# Supplementary Note: Minibinder variants against a pentacotripeptide-repeat domain

The target is the pentacotripeptide-repeat region of PRORP domain-containing protein, from fabids; the sequence shown may be one domain of it.

Target sequence: MVEASEMVSQFNRFKETGIKLDEACYNIVMNALCKLGEMDGAVALLIEMKGRRTIPDIVSYTTLIHGYCLEGKLNDALSLFHEMKMNGRKPDVVTYNVLVGGFSRNGVVQYNHLRLMYRG

Starting design, a 90-residue minibinder and the first template: SEEEEEEEEEEEEEEDKAILRKMLEAIRALILLVADEDPEAASELLEEIEAIEEALANGDIETALDFFMDFFRNFMAFLNKVKAQEEEEQ

The predicted pose of the binder on its target:
Amino acid sequence: MVEASEMVSQFNRFKETGIKLDEACYNIVMNALCKLGEMDGAVALLIEMKGRRTIPDIVSYTTLIHGYCLEGKLNDALSLFHEMKMNGRKPDVVTYNVLVGGFSRNGVVQYNHLRLMYRG
Amino acid sequence: SEEEEEEEEEEEEEEDKAILRKMLEAIRALILLVADEDPEAASELLEEIEAIEEALANGDIETALDFFMDFFRNFMAFLNKVKAQEEEEQ
Repeated sequence: MVEASEMVSQFNRFKETGIKLDEACYNIVMNALCKLGEMDGAVALLIEMKGRRTIPDIVSYTTLIHGYCLEGKLNDALSLFHEMKMNGRKPDVVTYNVLVGGFSRNGVVQYNHLRLMYRG
Repeated sequence: SEEEEEEEEEEEEEEDKAILRKMLEAIRALILLVADEDPEAASELLEEIEAIEEALANGDIETALDFFMDFFRNFMAFLNKVKAQEEEEQ
């Protein structure tokens, strides 16, 4: 199996050659960066896609939303969710499943933490 | 000192309230972004948030936490309903 760091390395090499990269390539590397915890780099790829006239698709947004949810950065995830809708990309079942999981986990963690502080 | 311990406890309470408020802010933002899917349910959830925020403003953390768990269950049911509606369209 190919490790996420190796995928990022190969992608950067291909970028240096000037080869045109499609949405699928960007989305794979975005996901790899999210798994590495490098959300700033992953979001930079979204910006780069727009600059190269490679239109971000539902997978582009959902991948980054999921990454932010995993880091507990729910407001950042919602900024992307809003941007997704504003750009005409209708959230699908995968998008909502990511939000359900993100809000469920983070809400339970916050409640349990606060409840322990106040009940004992 | 005893005064220093009391000040630390007050700061921790304010931080804990801020954590809950930031979570409610995120939940409110999501509710507003998808309110068109079920406007009546969204409106009811927003009223529940106001009740939690009022309890926090009164310093009643335990009431706020009790309200939050009931609210959170209702919010997750709402979000799962929106998800289920999208599944039917897929």

Every structure and every binding effect described here is computed; nothing has been measured.

## 1. F68R/E86D

Both mutations fall on the binder's third helix. In the template, Phe68 rests against the target's Tyr111, and Glu86, near the C-terminal end, lies against the target's Asp92 and Tyr96. As far as predicted binding goes, F68R/E86D is detrimental, and the template stays. The model places neither new side chain with confidence. Losing the aromatic ring beside Tyr111 is a plausible cost, but the pair does not show which mutation matters.

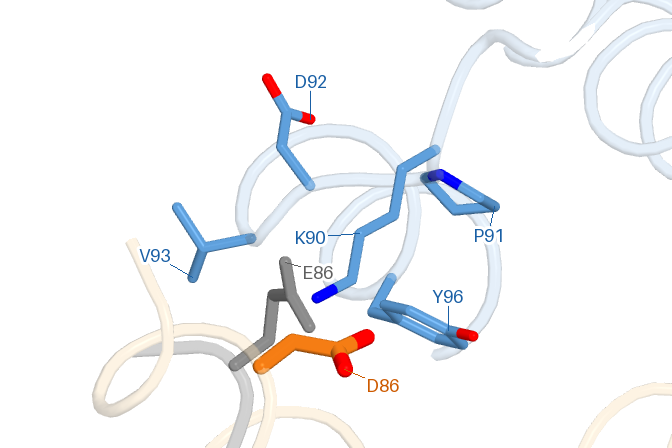
E86D laid onto the template's pose, with the old side chain gray, the new one orange and the target's Lys90, Asp92, Val93 and Tyr96 blue. The close-ups each come from a single predicted structure, whose polar contacts are dashed; the text counts only contacts that most of the models share.

## 2. E86W/E87P

These neighbors sit near the end of the third helix. Glu86 touches the target's Asp92 and Tyr96, and Glu87 touches its Val93. When E86W/E87P is modeled, the complex is predicted to be strongly destabilized, so the template is kept. Neither Trp86 nor Pro87 settles into a reliable position. Proline fits poorly within a helix and tryptophan is far bulkier than glutamate; either could be responsible.

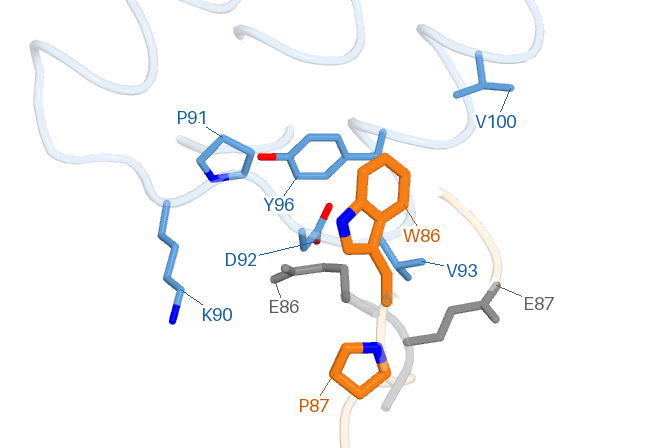
E86W and E87P near the target's Asp92, Val93, Tyr96 and Val100.

## 3. F72L

Phe72, on the third helix, packs against the target's Phe103, Ser104 and Gly107. Once F72L is in the sequence, affinity is predicted to be lower, and the template does not change. The contacts of Leu72 cannot be read with confidence. Leucine remains hydrophobic but lacks the aromatic ring, which probably leaves this surface less well covered.

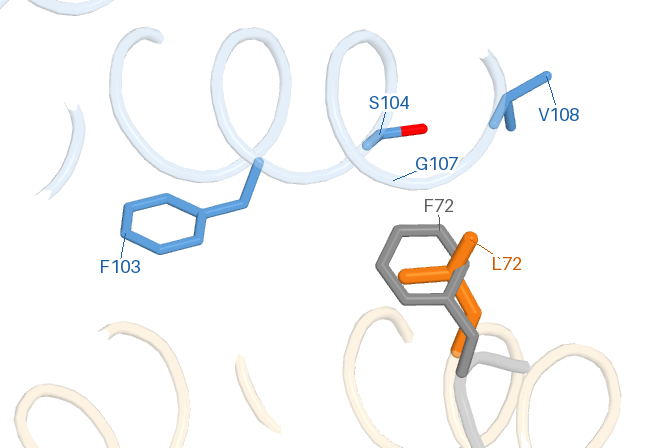
F72L near the target's Phe103, Ser104, Gly107 and Val108.

## 4. A26G/F75W

Ala26 on the first helix and Phe75 on the third both touch the target's Phe103. Modeling suggests that, upon A26G/F75W, the binder loses much of its affinity for the target; the template stands. Neither replacement has a dependable modeled position. Glycine makes a helix more flexible, and tryptophan is larger than phenylalanine, so either change could disturb the packing around Phe103. The variant does not separate them.

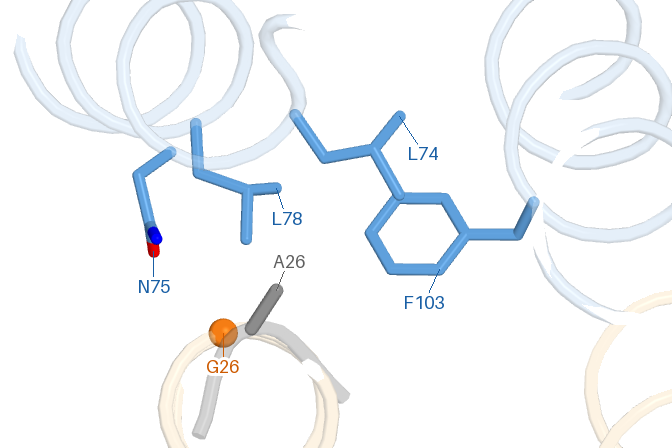
A26G laid onto the template's pose, near the target's Leu74, Asn75, Leu78 and Phe103.

## 5. I27L

Ile27, on the first helix, also packs against the target's Phe103. Comment attached to I27L: it seems to hurt predicted binding, and the template is retained. The new side chain is not confidently placed. Leucine matches isoleucine in size and hydrophobicity, so the difference may lie in side-chain shape, though the contacts do not settle the point.

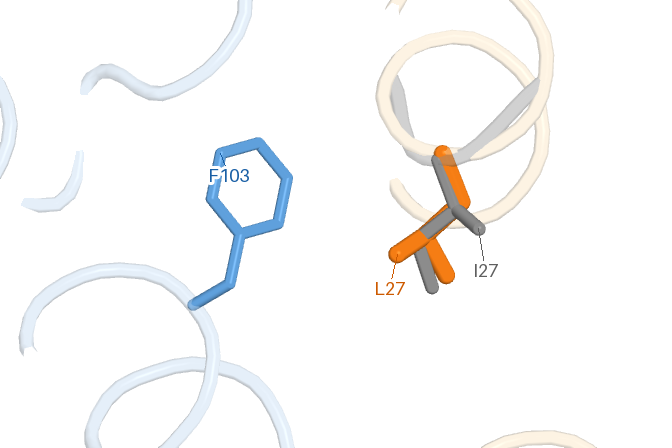
I27L beside the target's Phe103.

## 6. F72L/N80S

This variant joins F72L to a second mutation on the third helix. Phe72 covers the target's Phe103, Ser104 and Gly107, while Asn80 packs against its Val100. As far as predicted binding goes, F72L/N80S is strongly detrimental, and the template remains in place. Neither new residue is modeled reliably. F72L alone, tested on the same template, has a smaller predicted penalty, so N80S probably adds a cost of its own, perhaps because serine is shorter and covers Val100 less.

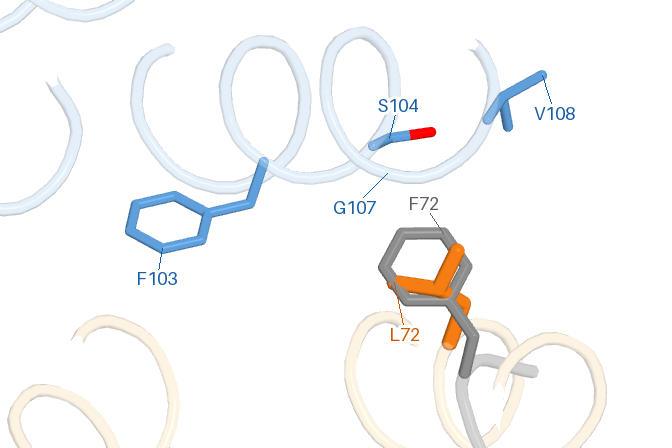
F72L, from the double variant, near the target's Phe103, Ser104, Gly107 and Val108.

## 7. M76I

Met76, on the third helix, packs against the target's Val100, Phe103 and Ser104. When M76I is modeled, the complex is predicted to be stabilized, and this variant becomes the template. Ile76 keeps only the contact with Ser104. Nearby, Leu79 no longer reaches the target's Leu99, and Asn80 no longer packs on Val100. The contacts therefore do not explain the gain; they show only that methionine's wider reach is not required here.

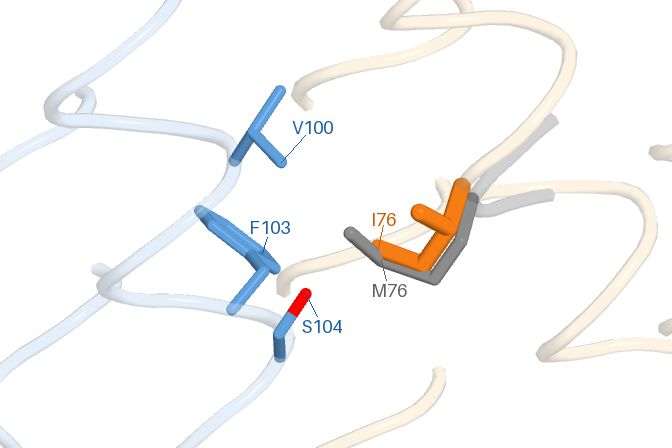
M76I near the target's Val100, Phe103 and Ser104.

## 8. L65Q

Leu65, on the third helix, packs among the target's Tyr111, Leu114, Arg115 and Tyr118. Once L65Q is in the sequence, affinity is predicted to be much lower, so the template is unchanged. No trustworthy position emerges for Gln65. Glutamine is similar in length but polar, and it probably suits the hydrophobic surface of Leu114 and the two tyrosines less well.

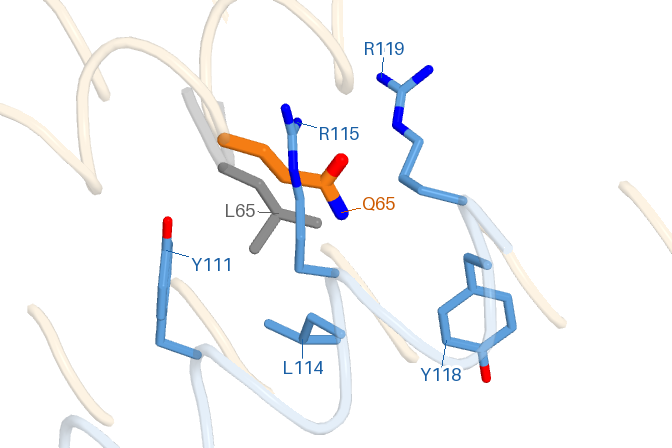
L65Q near the target's Tyr111, Leu114, Arg115 and Tyr118.

## 9. D16I/E62K

Asp16, on the first helix, packs on the target's Leu114 and Tyr118 and hydrogen-bonds to Tyr118. Glu62, on the third helix, makes only marginal contact with the target's Arg115 and Tyr118. Modeling suggests that, upon D16I/E62K, the binder gains affinity for the target, and the pair is carried forward in the new template. Ile16 packs on Leu114, Met117 and Tyr118, and Lys62 now packs on Tyr118. Elsewhere, Glu15 gains Met117 and the backbone of Leu65 bonds to Tyr111, while Ile19 loses Gln110 and Met23 loses Leu74 and Asn106. A hydrophobic residue at 16 plausibly suits Leu114 and Met117 better than an acid, but the share due to E62K is unknown.

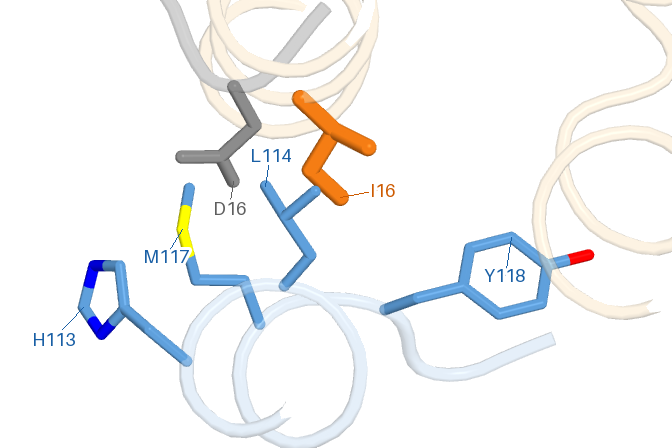
D16I near the target's His113, Leu114, Met117 and Tyr118.

## 10. L33A/F68S

Leu33, on the first helix, packs against the target's Leu78, Phe81 and His82, and its backbone hydrogen-bonds to Lys85. Phe68, on the third helix, lies against the target's Tyr111. Comment attached to L33A/F68S: it seems to hurt predicted binding badly, and the template is not replaced. Neither new side chain can be located with confidence. Both mutations shrink a large hydrophobic residue, which likely strips cover from the target at two separate places; their contributions cannot be divided.

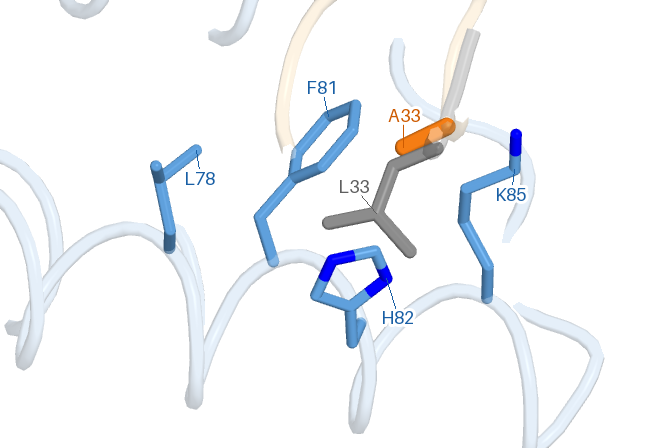
L33A near the target's Leu78, Phe81, His82 and Lys85.

## 11. L30V

Leu30, on the first helix, sits among the target's Leu78, Phe81 and Phe103. As far as predicted binding goes, L30V is strongly detrimental, and the template holds. The model gives no clear placement for Val30. Valine is hydrophobic too, but smaller, so it probably fills the space between these target residues poorly.

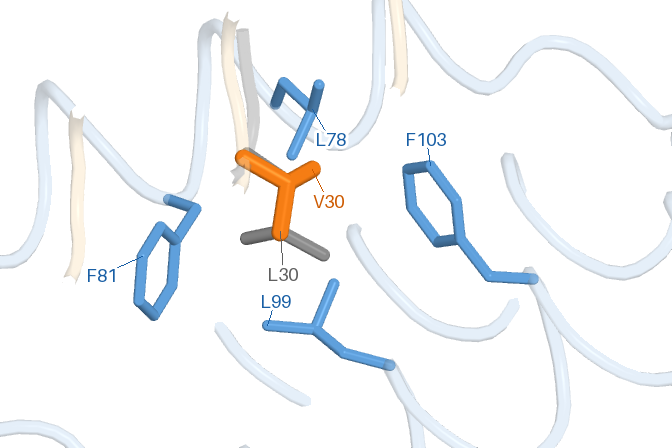
L30V laid onto the template's pose, near the target's Leu78, Phe81, Leu99 and Phe103.

## 12. V82I/K83A

These adjacent residues lie late in the third helix. Val82 packs on the target's Tyr96. Lys83 packs on the target's Val93, Tyr96 and Asn97 and hydrogen-bonds to Asn97. When V82I/K83A is modeled, the complex is predicted to be stabilized, and the variant becomes the template. Ile82 still packs on Tyr96, whereas Ala83 only grazes the three residues that the lysine held. Val34 gains Tyr96, and Glu86 loses Asp92. The larger isoleucine may cover Tyr96 better; the lysine's hydrogen bond, at least, appears dispensable in this combination.

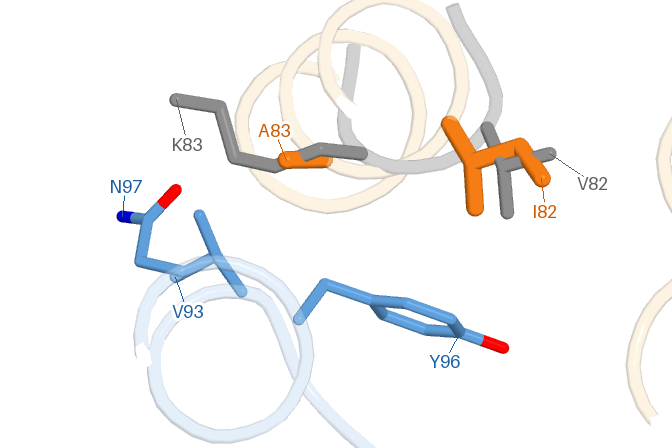
V82I and K83A near the target's Val93, Tyr96 and Asn97.

## 13. L79G/A83V

Leu79, on the third helix, packs on the target's Val100, and Ala83, one turn later, has slight contact with its Val93, Tyr96 and Asn97. Once L79G/A83V is in the sequence, affinity is predicted to be lower, and the template is kept. Val83 now packs on Tyr96 and Asn97, but Gly79 hardly meets Val100. Leu30 gains Leu99 and Glu37 gains a hydrogen bond to Tyr96, while Ile27 loses Phe103, Leu30 loses Phe81 and Glu86 loses its salt bridge with Lys90. Glycine's missing side chain is the likelier cost, though the two mutations are not tested apart.

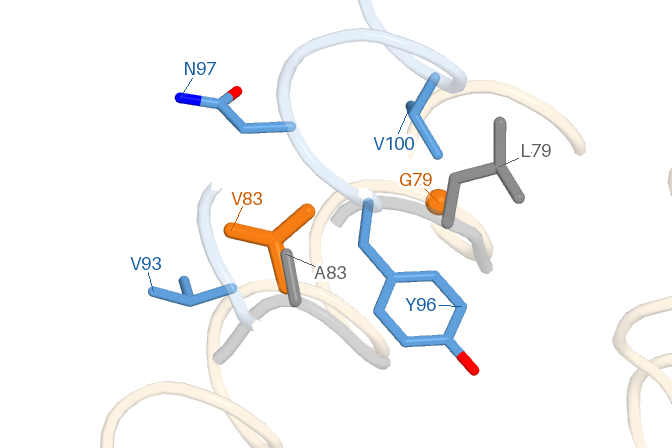
L79G and A83V near the target's Val93, Tyr96, Asn97 and Val100.

## 14. I19T/F75I

Ile19, on the first helix, packs on the target's Leu114, and Phe75, on the third, packs on its Phe103. Modeling suggests that, upon I19T/F75I, the binder loses much of its affinity for the target; the template stays. Thr19 keeps Leu114, but Ile75 has no lasting contact with the target. Phe72 picks up Phe103, while Leu30 lets go of Phe81. Loss of the aromatic ring at 75 may weigh most, although the more polar threonine could also contribute.

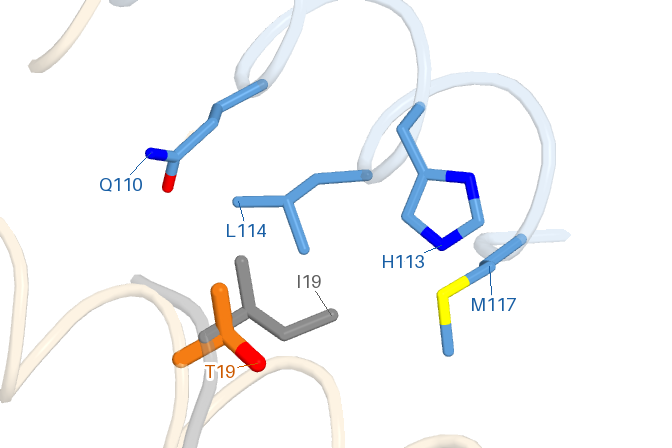
I19T near the target's Gln110, His113, Leu114 and Met117.

## 15. A29V/L65M

Ala29, on the first helix, is only marginally in contact with the target's Leu78. Leu65, on the third, packs on the target's Tyr111, Leu114 and Tyr118, and its backbone bonds to Tyr111. Comment attached to A29V/L65M: it seems not to matter for predicted binding, and the template is not changed. Val29 now packs on Leu78, and Met65 keeps all of the leucine's contacts while adding Arg115. Methionine is also large and hydrophobic, which probably lets it stand in for leucine.

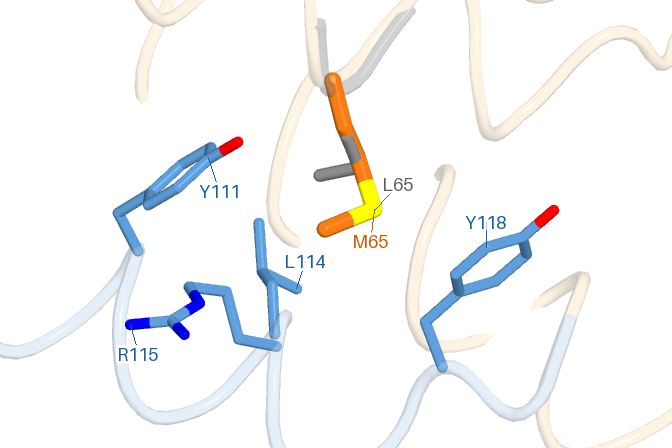
L65M near the target's Tyr111, Leu114, Arg115 and Tyr118.

## 16. L30M/L65A

Leu30 packs on the target's Leu78, Phe81 and Phe103. Leu65 packs on Tyr111, Leu114 and Tyr118 and has its backbone bond to Tyr111. As far as predicted binding goes, L30M/L65A is detrimental, so the template persists. Met30 keeps its partners and adds Tyr96 and Leu99, yet Ala65 retains only Leu114. Ile19 trades Leu114 for Gln110, Met23 gains Leu74 and Phe103, and both Ile16 and Ile61 lose Tyr118. Alanine is probably too small at 65, but a cost from L30M cannot be excluded.

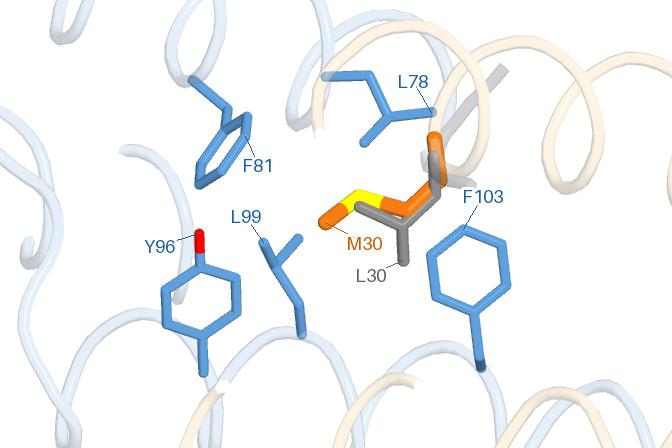
L30M near the target's Leu78, Phe81, Tyr96, Leu99 and Phe103.

## 17. A26T/E86A

Ala26, on the first helix, just brushes the target's Asn75, Leu78 and Phe103. Glu86, near the end of the third, packs on the target's Tyr96 and forms a salt bridge with Lys90. When A26T/E86A is modeled, the complex is predicted to be stabilized, and the pair enters the template. Thr26 hydrogen-bonds to Asn75 and packs on Asn75 and Phe103; Ala86 packs on Asp92 and Tyr96. The new polar contact at 26 may help, as may removing a negative charge near Asp92, but the variant leaves the credit undivided.

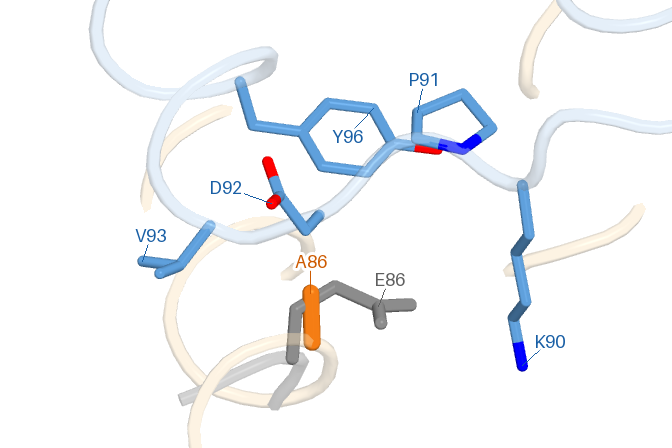
E86A near the target's Lys90, Asp92, Val93 and Tyr96.

## 18. A86V

Ala86 packs on the target's Asp92 and Tyr96. Once A86V is in the sequence, affinity is predicted to be essentially unchanged, and the template remains as it was. Val86 touches the same two residues. Both side chains are small and uncharged, which probably explains why the exchange makes so little difference.

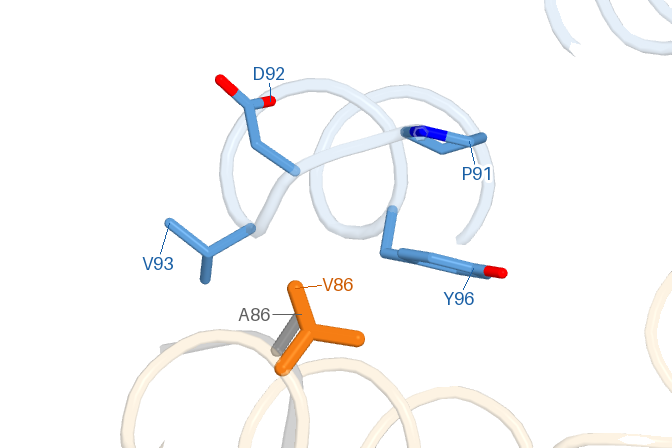
A86V near the target's Asp92, Val93 and Tyr96.

## 19. L30D

Leu30 packs on the target's Leu78, Phe81 and Phe103. Modeling suggests that, upon L30D, the binder loses much of its affinity for the target, and the template is retained. Asp30 has no confident placement. A charged side chain is likely to be poorly tolerated among these hydrophobic residues.

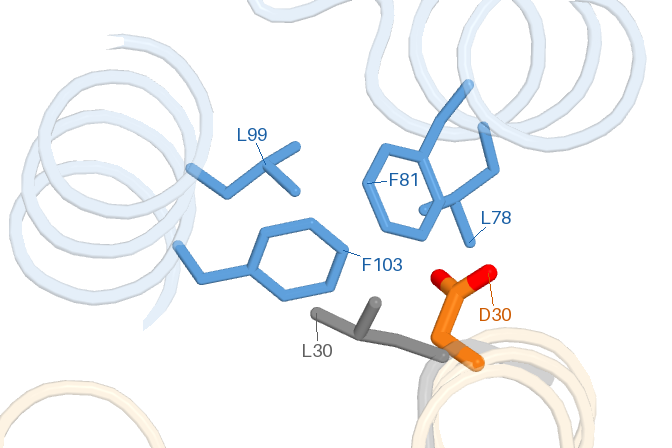
L30D laid onto the template's pose, near the target's Leu78, Phe81, Leu99 and Phe103.

## Final design

The best design overall is the A26T/E86A variant, which also carries M76I, D16I/E62K and V82I/K83A. It is predicted to bind far better than the starting design.

Final sequence: SEEEEEEEEEEEEEEIKAILRKMLETIRALILLVADEDPEAASELLEEIEAIEEALANGDIKTALDFFMDFFRNFIAFLNKIAAQAEEEQ

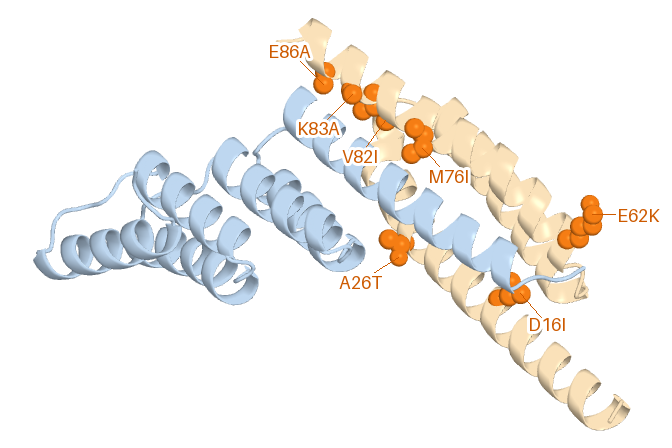
The whole final complex, with the target pale blue, the binder pale orange and the side chains that differ from the start shown as orange spheres.

## What this target wants from a binder

The predictions favor two binder helices, the first and third, that present large hydrophobic side chains to the target. Position 30 is the clearest case: leucine suits Leu78, Phe81 and Phe103, while valine and aspartate each carry a large predicted cost. Position 65 needs a long hydrophobic residue against Tyr111 and Leu114; leucine and methionine appear interchangeable, glutamine does not serve, and alanine is probably too small.

Around Phe103, phenylalanine is favored at 72 and isoleucine at 27. Phenylalanine at 75 and 68, and leucine at 33 and 79, also look worth keeping, but their replacements were tested only alongside other mutations. Isoleucine is favored at 76, for reasons the contacts do not reveal.

At the edges, the predictions support isoleucine at 16 with lysine at 62, isoleucine at 82 with alanine at 83, and threonine at 26 with alanine at 86. Each pair is supported as a pair only. Valine serves equally well at 86.

The things to avoid are polar or charged residues facing the hydrophobic patches, shortened side chains at 30 and probably 65, and, more tentatively, glycine or proline within the contacting helices. Salt bridges from the binder's Glu12, Asp66 and Glu89 to the target's Arg119, Arg115 and Lys90 are present in the final model, but no variant tests their value.